# Mutating a minibinder against deoxycytidine triphosphate deaminase

The target was deoxycytidine triphosphate deaminase from Hyphomonadaceae.

Target sequence: MFLAASEITEHIATGRVIISPYQPDLVRGASVILTLGNRFRKWKRDDKPIDIFSKGAADPFLEDPFEACEFVLCPGDFVLASTAERVGLPHEIAGQLSALSHVARFGLSVVSGACFVGPGFGSSAPTALTLELVNHNPSPLRLFAGLPIAHLRLSRISGDIGLAPPSIYNGQDPLIAPAFYEEWQTRVRSKP

Starting binder: QSFFDEQREIMKNKKYRGPNKKVLKAYLKYQQEILAELKKRLAAGEYRGGETREDLLEKIREAADIVAKAKEVLAEYDEVEAKE

Co-folded model of the target and the binder:
């Protein structure tokens, strides 16, 4: 079950959930509305495929992050971005991201790497969420920092999640390169 | 730019200063409660979910650092409010 706005507000008021900066009027119904940050990261166009298993696979294909208060996303563009807000969840609460309906109706995809925000994410290090912006509209979209762009819904976890390692992205800049090799290497060591 | 550095930017915005000061106060209180509970568990030798003594000591150090930093930033909020 998703928490209602009154329960979300209560968890924020007790400090168990962090949404920062906090805008009380963005807690509505059964979600928190999150807004678009002002930092973005584009990919270089290249005819060669990215070998996502290789160490440093993203490095030759990623541009440096840039800051902008306004940004035009052309049809078919893929750009990494972040929420303006940092999120901190206790270990009994998980989150789920989805685009605002009117944003999605314009053809803008905003799914953070996975829509799932794991229990305990950002609890000791409140962390901005990564957004993966794709414009599916045939026309360019003008975006701006502070744009209401996503719902964050919160759910209680039933049962004991045990000792879970923190996300590799927890406490990190939301625009760091994909860390597939780093995570895969660790898991490979546990298999052979 | 840590979470606490960003609080310093938020306090400059008069519209958001009040609500976000309350959030930071609540976060401090919550982290103080966590720190107190962790210290009680350490003294009792109570470990959970495969947790080692060193895991527990690390959690205590993290919570104590958060408490210290939150107190510093809240004092800065008070200074900003006093000037206005």
């Amino acid at each position: 079950m998703f928490l209602a706005a009154s329960e979300i507000t209560e968890h924020i008021a007790t400090g168990r959930v962090i949404i920062s900066p906090y805008q009380p009027d963005l807690v509505r119904g059964a979600s928190v509305i999150l807004t678009l940050g002002n930092r973005f990261r584009k990919w270089k166009r290249d005819d060669k495929p990215i070998d996502i298993f290789s160490k440093g696979a993203a490095d030759p294909f990623l541009e440096d992050p840039f800051e902008a208060c306004e940004f035009v996303l052309c049809p078919g563009d893929f750009v990494l971005a972040s929420t303006a807000e940092r999120v901190g969840l206790p270990h009994e609460i998980a989150g789920q991201l989805s685009a605002l309906s009117h944003v999605a109706r314009f053809g803008l995809s905003v799914v953070s790497g996975a829509c799932f925000v794991g229990p305990g994410f950002g609890s000791s290090a409140p962390t901005a969420l990564t957004l993966e912006l794709v414009n599916h509209n045939p026309s360019p979209l003008r975006l701006f920092a502070g744009l209401p762009i996503a719902h964050l819904r919160l759910s209680r976890i039933s049962g004991d999640i045990g000792l879970a390692p923190p996300s590799i992205y927890n406490g990190q800049d939301p625009l760091i390169a994909p860390a597939f090799y780093e995570e895969w290497q660790t898991r490979v060591r546990s298999k052979p | 730019q840590s979470f606490f550095d960003e609080q310093r930017e938020i306090m400059k915005n008069k519209k958001y200063r009040g609500p976000n000061k309350k959030v930071l106060k609540a976060y401090l209180k919550y982290q103080q409660e966590i720190l107190a509970e962790l210290k009680k568990r350490l003294a009792a030798g109570e470990y959970r979910g495969g947790e080692t003594r060193e895991d527990l000591l690390e959690k205590i150090r993290e919570a104590a650092d958060i408490v210290a930093k939150a107190k510093e930033v809240l004092a800065e909020y008070d200074e900003v409010e006093a000037k206005e």

Every structure and binding effect described here was predicted by computer, and none was measured.

## The aromatic residues of helices 1 and 2

Round 1 put leucine in place of the binder's Phe3, histidine in place of Gln7 and isoleucine in place of Tyr27. Phe3 had rested against target Ile18, Ser20, Arg86 and Pro126, and Gln7 had hydrogen-bonded to Ser20. Tyr27 had touched target Ile18 and Pro126 and hydrogen-bonded to the Ser123 backbone.

This variant was predicted to underperform the incumbent, the best design so far, which therefore stayed. The binder docked differently: Leu3 and Ile27 met target Phe144, Ile27 also met Leu147, and His7 had no stable partner. Losing two rings may have loosened the original fit, but no single mutation could be blamed.

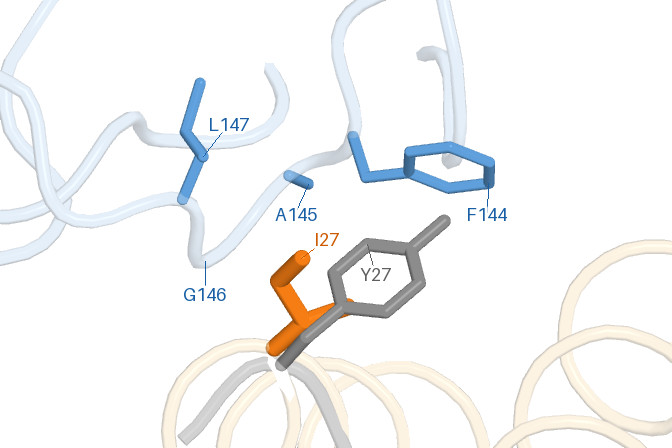
Isoleucine in place of Tyr27 near target Phe144 and Leu147, with the old binder overlaid on the new pose (old side chain gray, new one orange, target residues blue). Here and below, any dashes link polar atoms that lie close in one sampled model; some don't hold up in repeat predictions, and the text doesn't count them.

Round 2 tried only phenylalanine in place of binder Tyr27, removing the hydroxyl that reached target Ser123. Relative to the incumbent, predicted binding was essentially unchanged, and the mutation was not kept. The ring still met target Ile18 and Pro126, while binder Gln31 gained a hydrogen bond to target Ser124. The hydroxyl seemed dispensable, perhaps because that bond compensated.

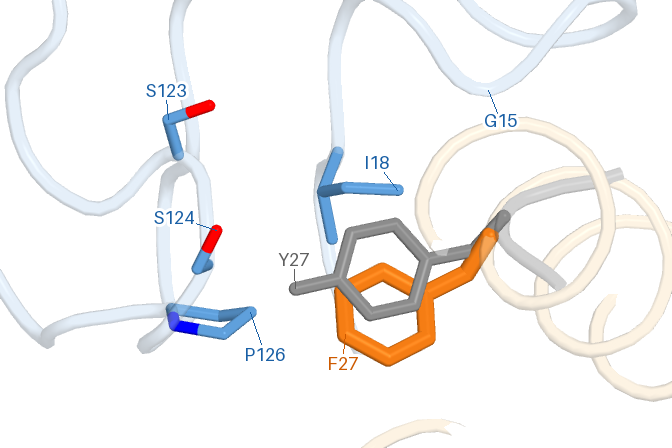
Phenylalanine in place of Tyr27, with target Ile18, Ser123, Ser124 and Pro126.

Round 3 placed phenylalanine in place of binder Tyr30, which lay against target Gly15 and Arg16. Checked in silico, it looked like a downgrade. Both contacts survived, so they did not explain the loss.

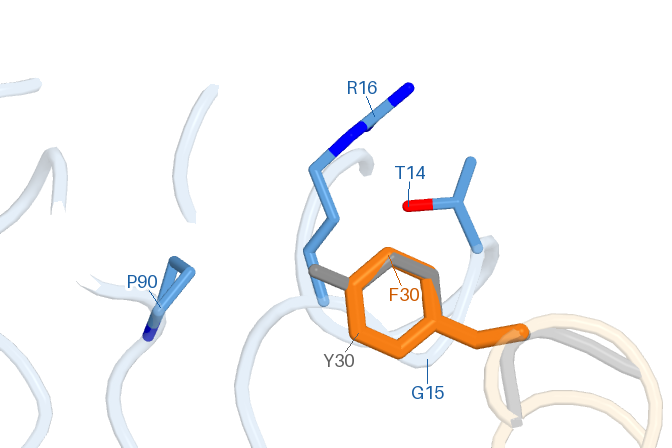
Phenylalanine in place of Tyr30, with target Gly15 and Arg16.

## Around target Arg86 and residues 20 to 23

Round 4 combined tyrosine in place of binder Ile10, leucine in place of Gln31 and alanine in place of Glu62. Ile10 had leaned on target Pro21, while the other two only grazed target Ser123 and Ser124, respectively. The variant was predicted to fall far short of the incumbent, and no reliable docking emerged. Tyrosine may have crowded Pro21, though it was never tested alone.

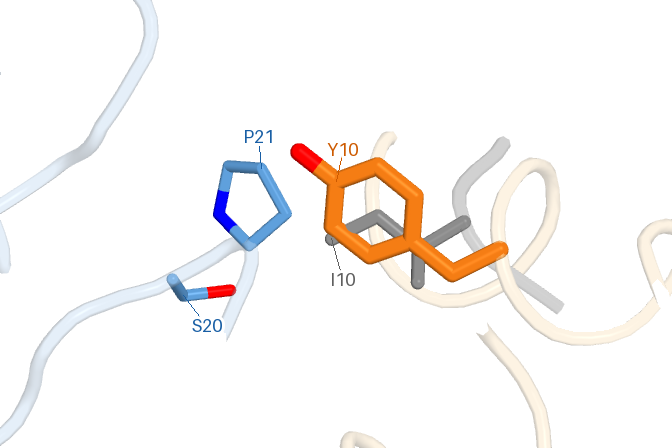
Tyrosine in place of Ile10, with target Ser20 and Pro21.

Round 5 introduced glutamine in place of binder Glu6, which lay along target Arg86 and formed a salt bridge with it. Predicted binding deteriorated sharply, and the binder's position became uncertain. Glutamine keeps glutamate's shape without its charge, so this design probably relied on the charge pair.

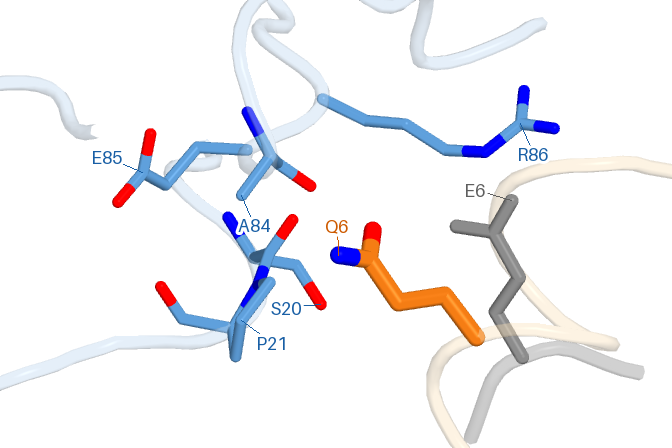
Glutamine in place of Glu6, overlaid on the earlier design's pose, with target Ser20, Ala84 and Arg86.

Round 6 used alanine in place of binder Asn20, which nestled against target Pro21 and Tyr22 and hydrogen-bonded to the Tyr22 backbone. In silico, this looked like a major downgrade. Ala20 held no lasting contact, and binder Phe3 and Pro19 lost touch with target Ser20 and Pro24, respectively. The asparagine's amide probably helped seat the surrounding interface.

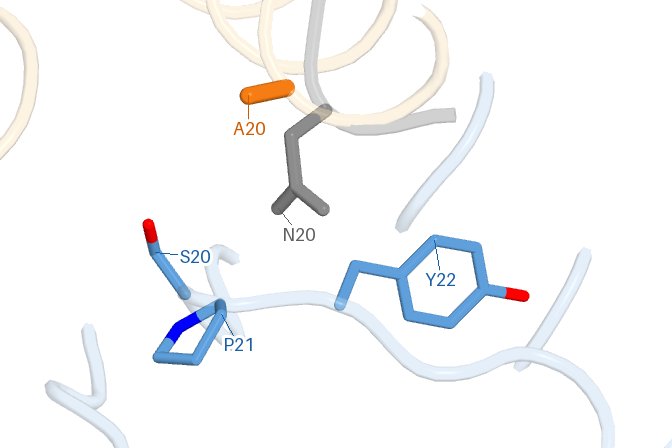
Alanine in place of Asn20, with target Pro21 and Tyr22.

Round 7 put lysine in place of binder Glu6, the partner of target Arg86. This binder was predicted to underperform the incumbent badly, and it found no dependable pose. Two positive charges facing each other would plausibly repel.

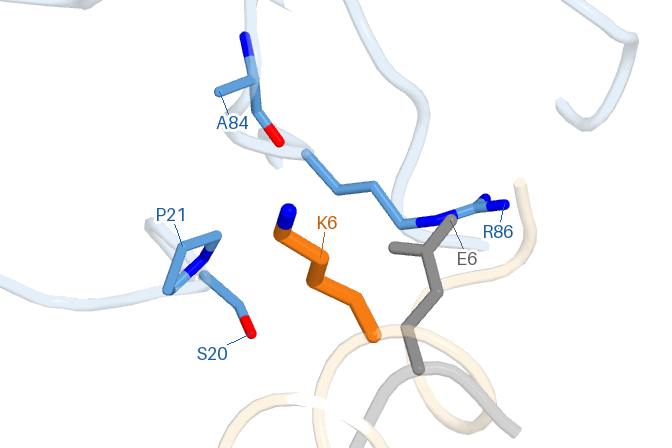
Lysine in place of Glu6, overlaid on the earlier design's pose, with target Ser20 and Arg86.

Round 8 brought aspartate in place of binder Glu6, arginine in place of Glu62 and methionine in place of Ile66. Glu6 had paired with target Arg86; on helix 3, Glu62 had brushed target Ser124 and Ile66 had rested on it. Predicted binding deteriorated greatly. Asp6 kept the salt bridge, Arg62 had no stable contact, and Met66 only skimmed Ser124. The salt bridge alone was apparently insufficient, but the shorter acid's effect could not be separated from the helix 3 mutations.

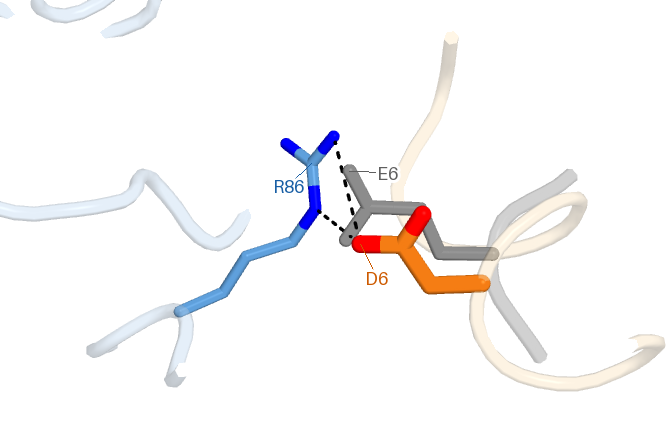
Aspartate in place of Glu6, with target Arg86.

Round 9 tested leucine in place of binder Tyr16, which touched and hydrogen-bonded to target Gln23. Computationally it looked like an upgrade, and it became the incumbent. Leu16 kept the contact without the hydrogen bond. Exposed hydrogen bonds compete with water and often contribute little, so a compact, helix-friendly leucine may have served better here.

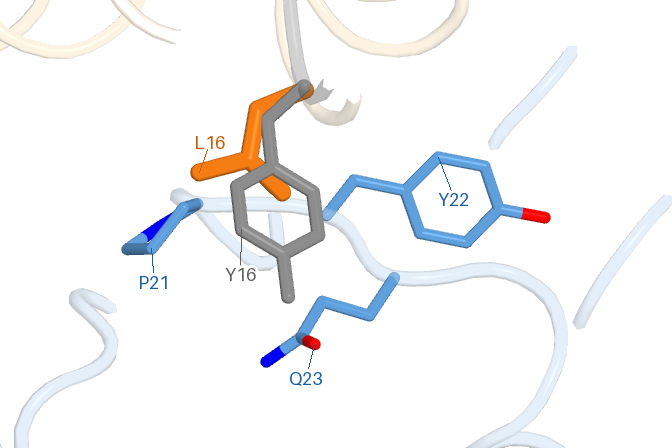
Leucine in place of Tyr16, with target Pro21, Tyr22 and Gln23.

## Along helix 2 and its neighbors

Round 10 combined glutamine in place of binder Pro19, valine in place of Ala26 and asparagine in place of Gly50. The first two had rested on target Pro24 and Thr14, respectively, and the loop glycine had grazed target Leu163. The variant was predicted to trail the incumbent by a wide margin, with no trustworthy docking. Branched valine may have lacked room beside Thr14, although the other mutations could have contributed.

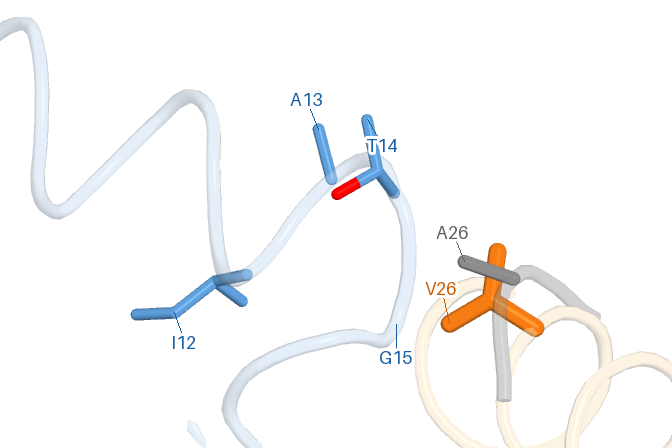
Valine in place of Ala26, with target Ala13, Thr14 and Gly15.

Round 11 tried glutamine in place of binder Glu6, the salt-bridge partner of target Arg86, now with Leu16 present. Predicted binding deteriorated steeply. Gln6 still touched Arg86 and hydrogen-bonded to the backbones of target Ser20 and Ala84, but binder Phe3 lost Ser20. The neutral bonds apparently did not replace the charge pair in this design.

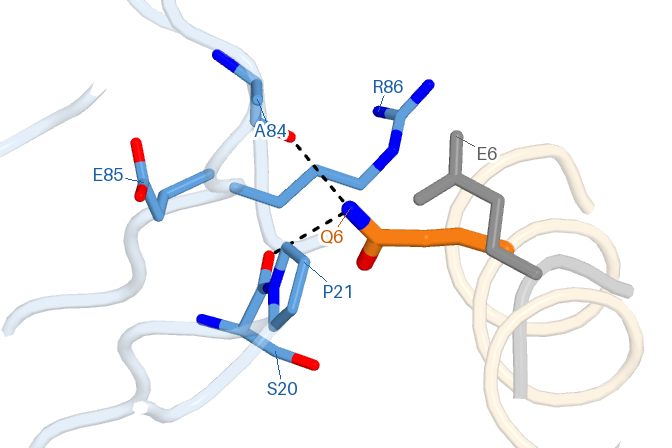
Glutamine in place of Glu6, with target Ser20, Ala84 and Arg86.

Round 12 used asparagine in place of binder Ser2, alanine in place of Pro19 and valine in place of Ile66. Ser2 had hydrogen-bonded to target Arg86, while the others had touched target Pro24 and Ser124, respectively. In silico it looked like a wash, and the incumbent stayed.

Asn2 only brushed Arg86, but Ala19 and Val66 kept their contacts. Binder Tyr27 picked up target Pro126, and binder Gln31 hydrogen-bonded to the target's Ser123 backbone. Small gains and losses may have canceled.

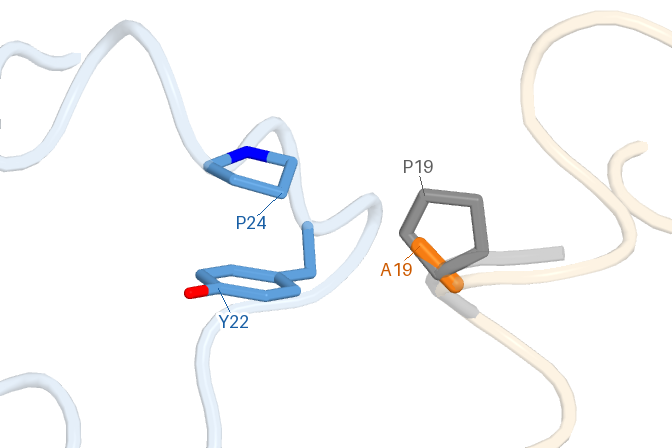
Alanine in place of Pro19, with target Tyr22 and Pro24.

Round 13 tested only leucine in place of binder Ala26, which sat against target Thr14. This binder was predicted to underperform the incumbent severely, and it could not be placed with confidence. Where a helix lies close to its target, a methyl group may be all that fits.

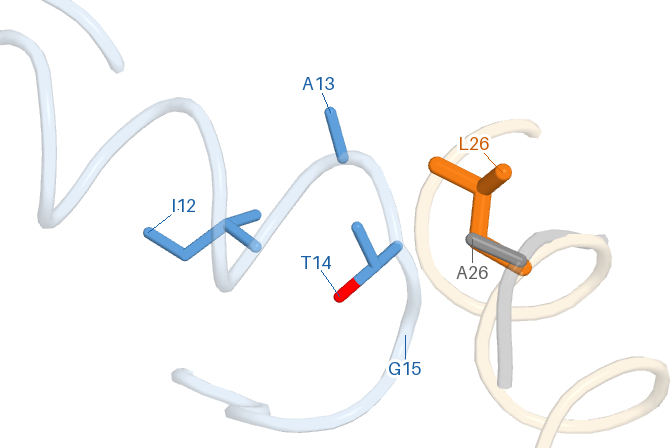
Leucine in place of Ala26, with target Ile12, Ala13, Thr14 and Gly15.

Round 14 brought alanine in place of binder Pro19, glutamine in place of Val23 and valine in place of Ala63. The first two had touched target Pro24 and Tyr22, respectively, while Ala63 had no lasting target contact. Predicted binding improved, and all three mutations joined Leu16 in the new incumbent.

Ala19 stayed on target Pro24, and Val63 remained uninvolved. The binder's new Gln23 touched target Ile12, Ile18 and Tyr22 and hydrogen-bonded to the Ile19 backbone. A longer side chain with a polar tip could both fill space and satisfy a backbone group. That was a plausible source of the gain, but no variant isolated it.

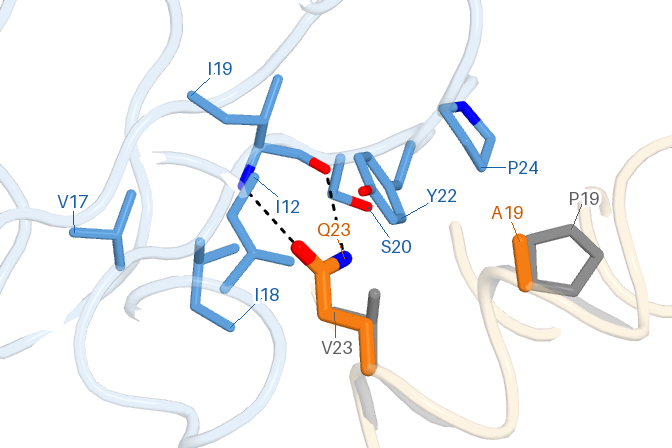
Glutamine in place of Val23 and alanine in place of Pro19, with target Ile12, Ile18, Ile19, Tyr22 and Pro24.

## Helix 1 and the front half of helix 2

Round 15 put asparagine in place of binder Gln7, which hydrogen-bonded to target Ser20. In silico it looked like a downgrade. Asn7 only grazed the serine, probably because it was one carbon too short to bond.

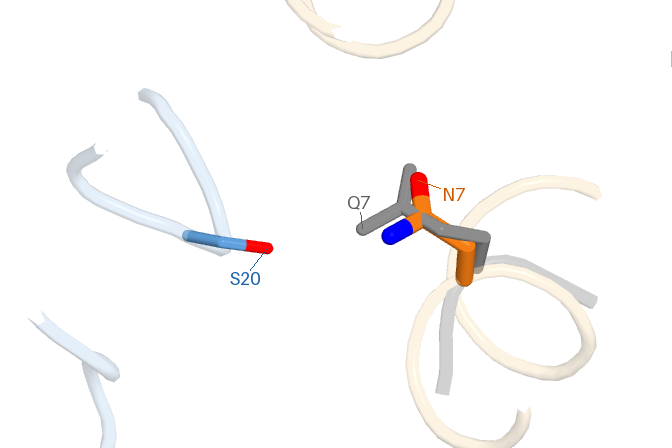
Asparagine in place of Gln7, with target Ser20.

Round 16 returned to glutamine in place of binder Glu6, still paired with target Arg86. This time the variant was predicted to roughly match the incumbent, and it was not adopted. Gln6 touched Arg86 and bonded to the target's Ser20 and Ala84 backbones as before, but it also rested on Ser20 and made a further hydrogen bond there. These contacts, or firmer anchoring by helix 2, may have offset the missing charge. A mutation's cost could thus depend on the design carrying it.

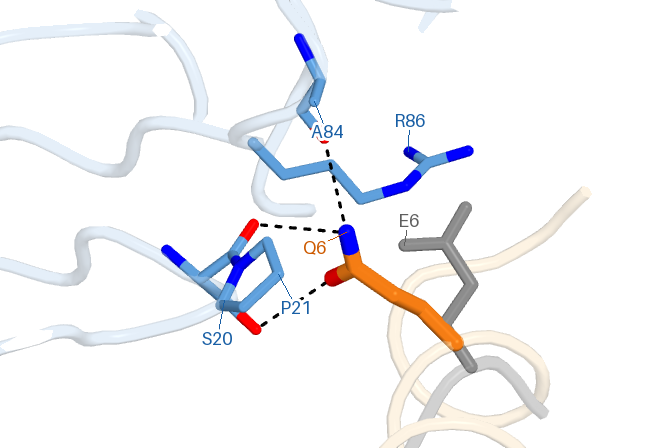
Glutamine in place of Glu6, with target Ser20, Pro21, Ala84 and Arg86.

Round 17 combined proline in place of binder Leu16, isoleucine in place of Ala26 and phenylalanine in place of Tyr27. The old residues had touched target Gln23, Thr14 and Ile18, respectively. Predicted binding deteriorated drastically, leaving no credible pose. Crowding at position 26 would fit rounds 10 and 13, though proline could also have disturbed the helix.

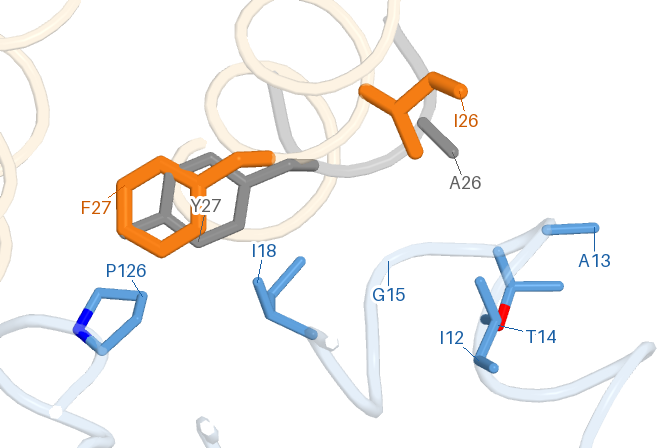
Isoleucine in place of Ala26 and phenylalanine in place of Tyr27, with target Thr14, Gly15, Ile18 and Pro126.

Round 18 tried proline in place of binder Gly18, which had no stable contact with the target. In silico it looked like a wash, and it was not kept. Pro18 also stayed clear of the target, and its spot near the start of helix 2 may have accommodated the ring.

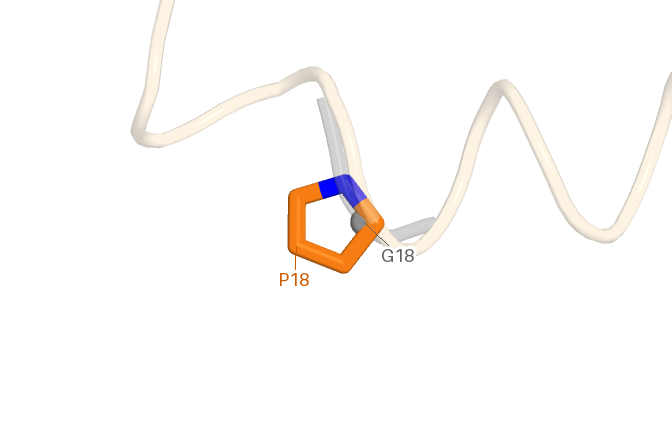
Proline in place of Gly18, with no target residue near enough to draw.

## What the predictions favored

The best design came from round 14 and carried Leu16, Ala19, Gln23 and Val63. It was predicted to bind far better than the starting binder, with a confidently modelled interface.

Final binder: QSFFDEQREIMKNKKLRGANKKQLKAYLKYQQEILAELKKRLAAGEYRGGETREDLLEKIREVADIVAKAKEVLAEYDEVEAKE

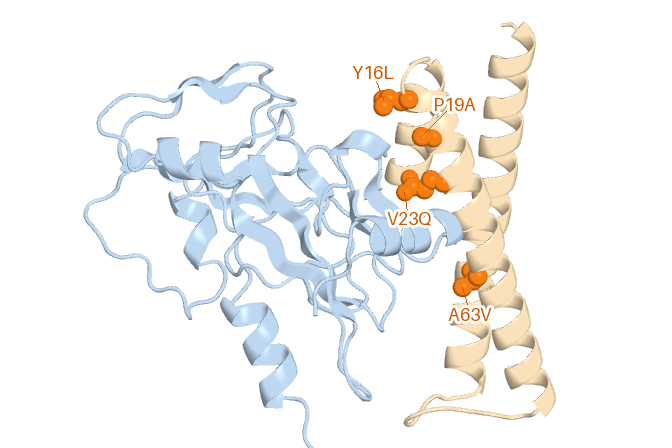
The whole final complex, with the target pale blue, the binder pale orange and the side chains that differ from the start as orange spheres.

On binder helix 1, the predictions favored glutamate at position 6 opposite target Arg86, with glutamine tolerated only in the most improved design. Position 7 appeared to need glutamine's reach to target Ser20. Phe3 and Ile10 supplied nonpolar contacts, though neither was mutated alone.

On helix 2, they favored leucine at 16 against target Gln23 and two amides that bonded to the target backbone: Asn20 and, less certainly, Gln23. They also favored a small alanine at 26 beside target Thr14, an aromatic ring at 27 on target Ile18, and tyrosine at 30 over target Gly15 and Arg16. Proline and alanine both seemed acceptable at 19.

The predictions argued against a positive charge at binder position 6, shorter side chains at 7 or 20, loss of the Tyr30 hydroxyl, and added bulk at 26.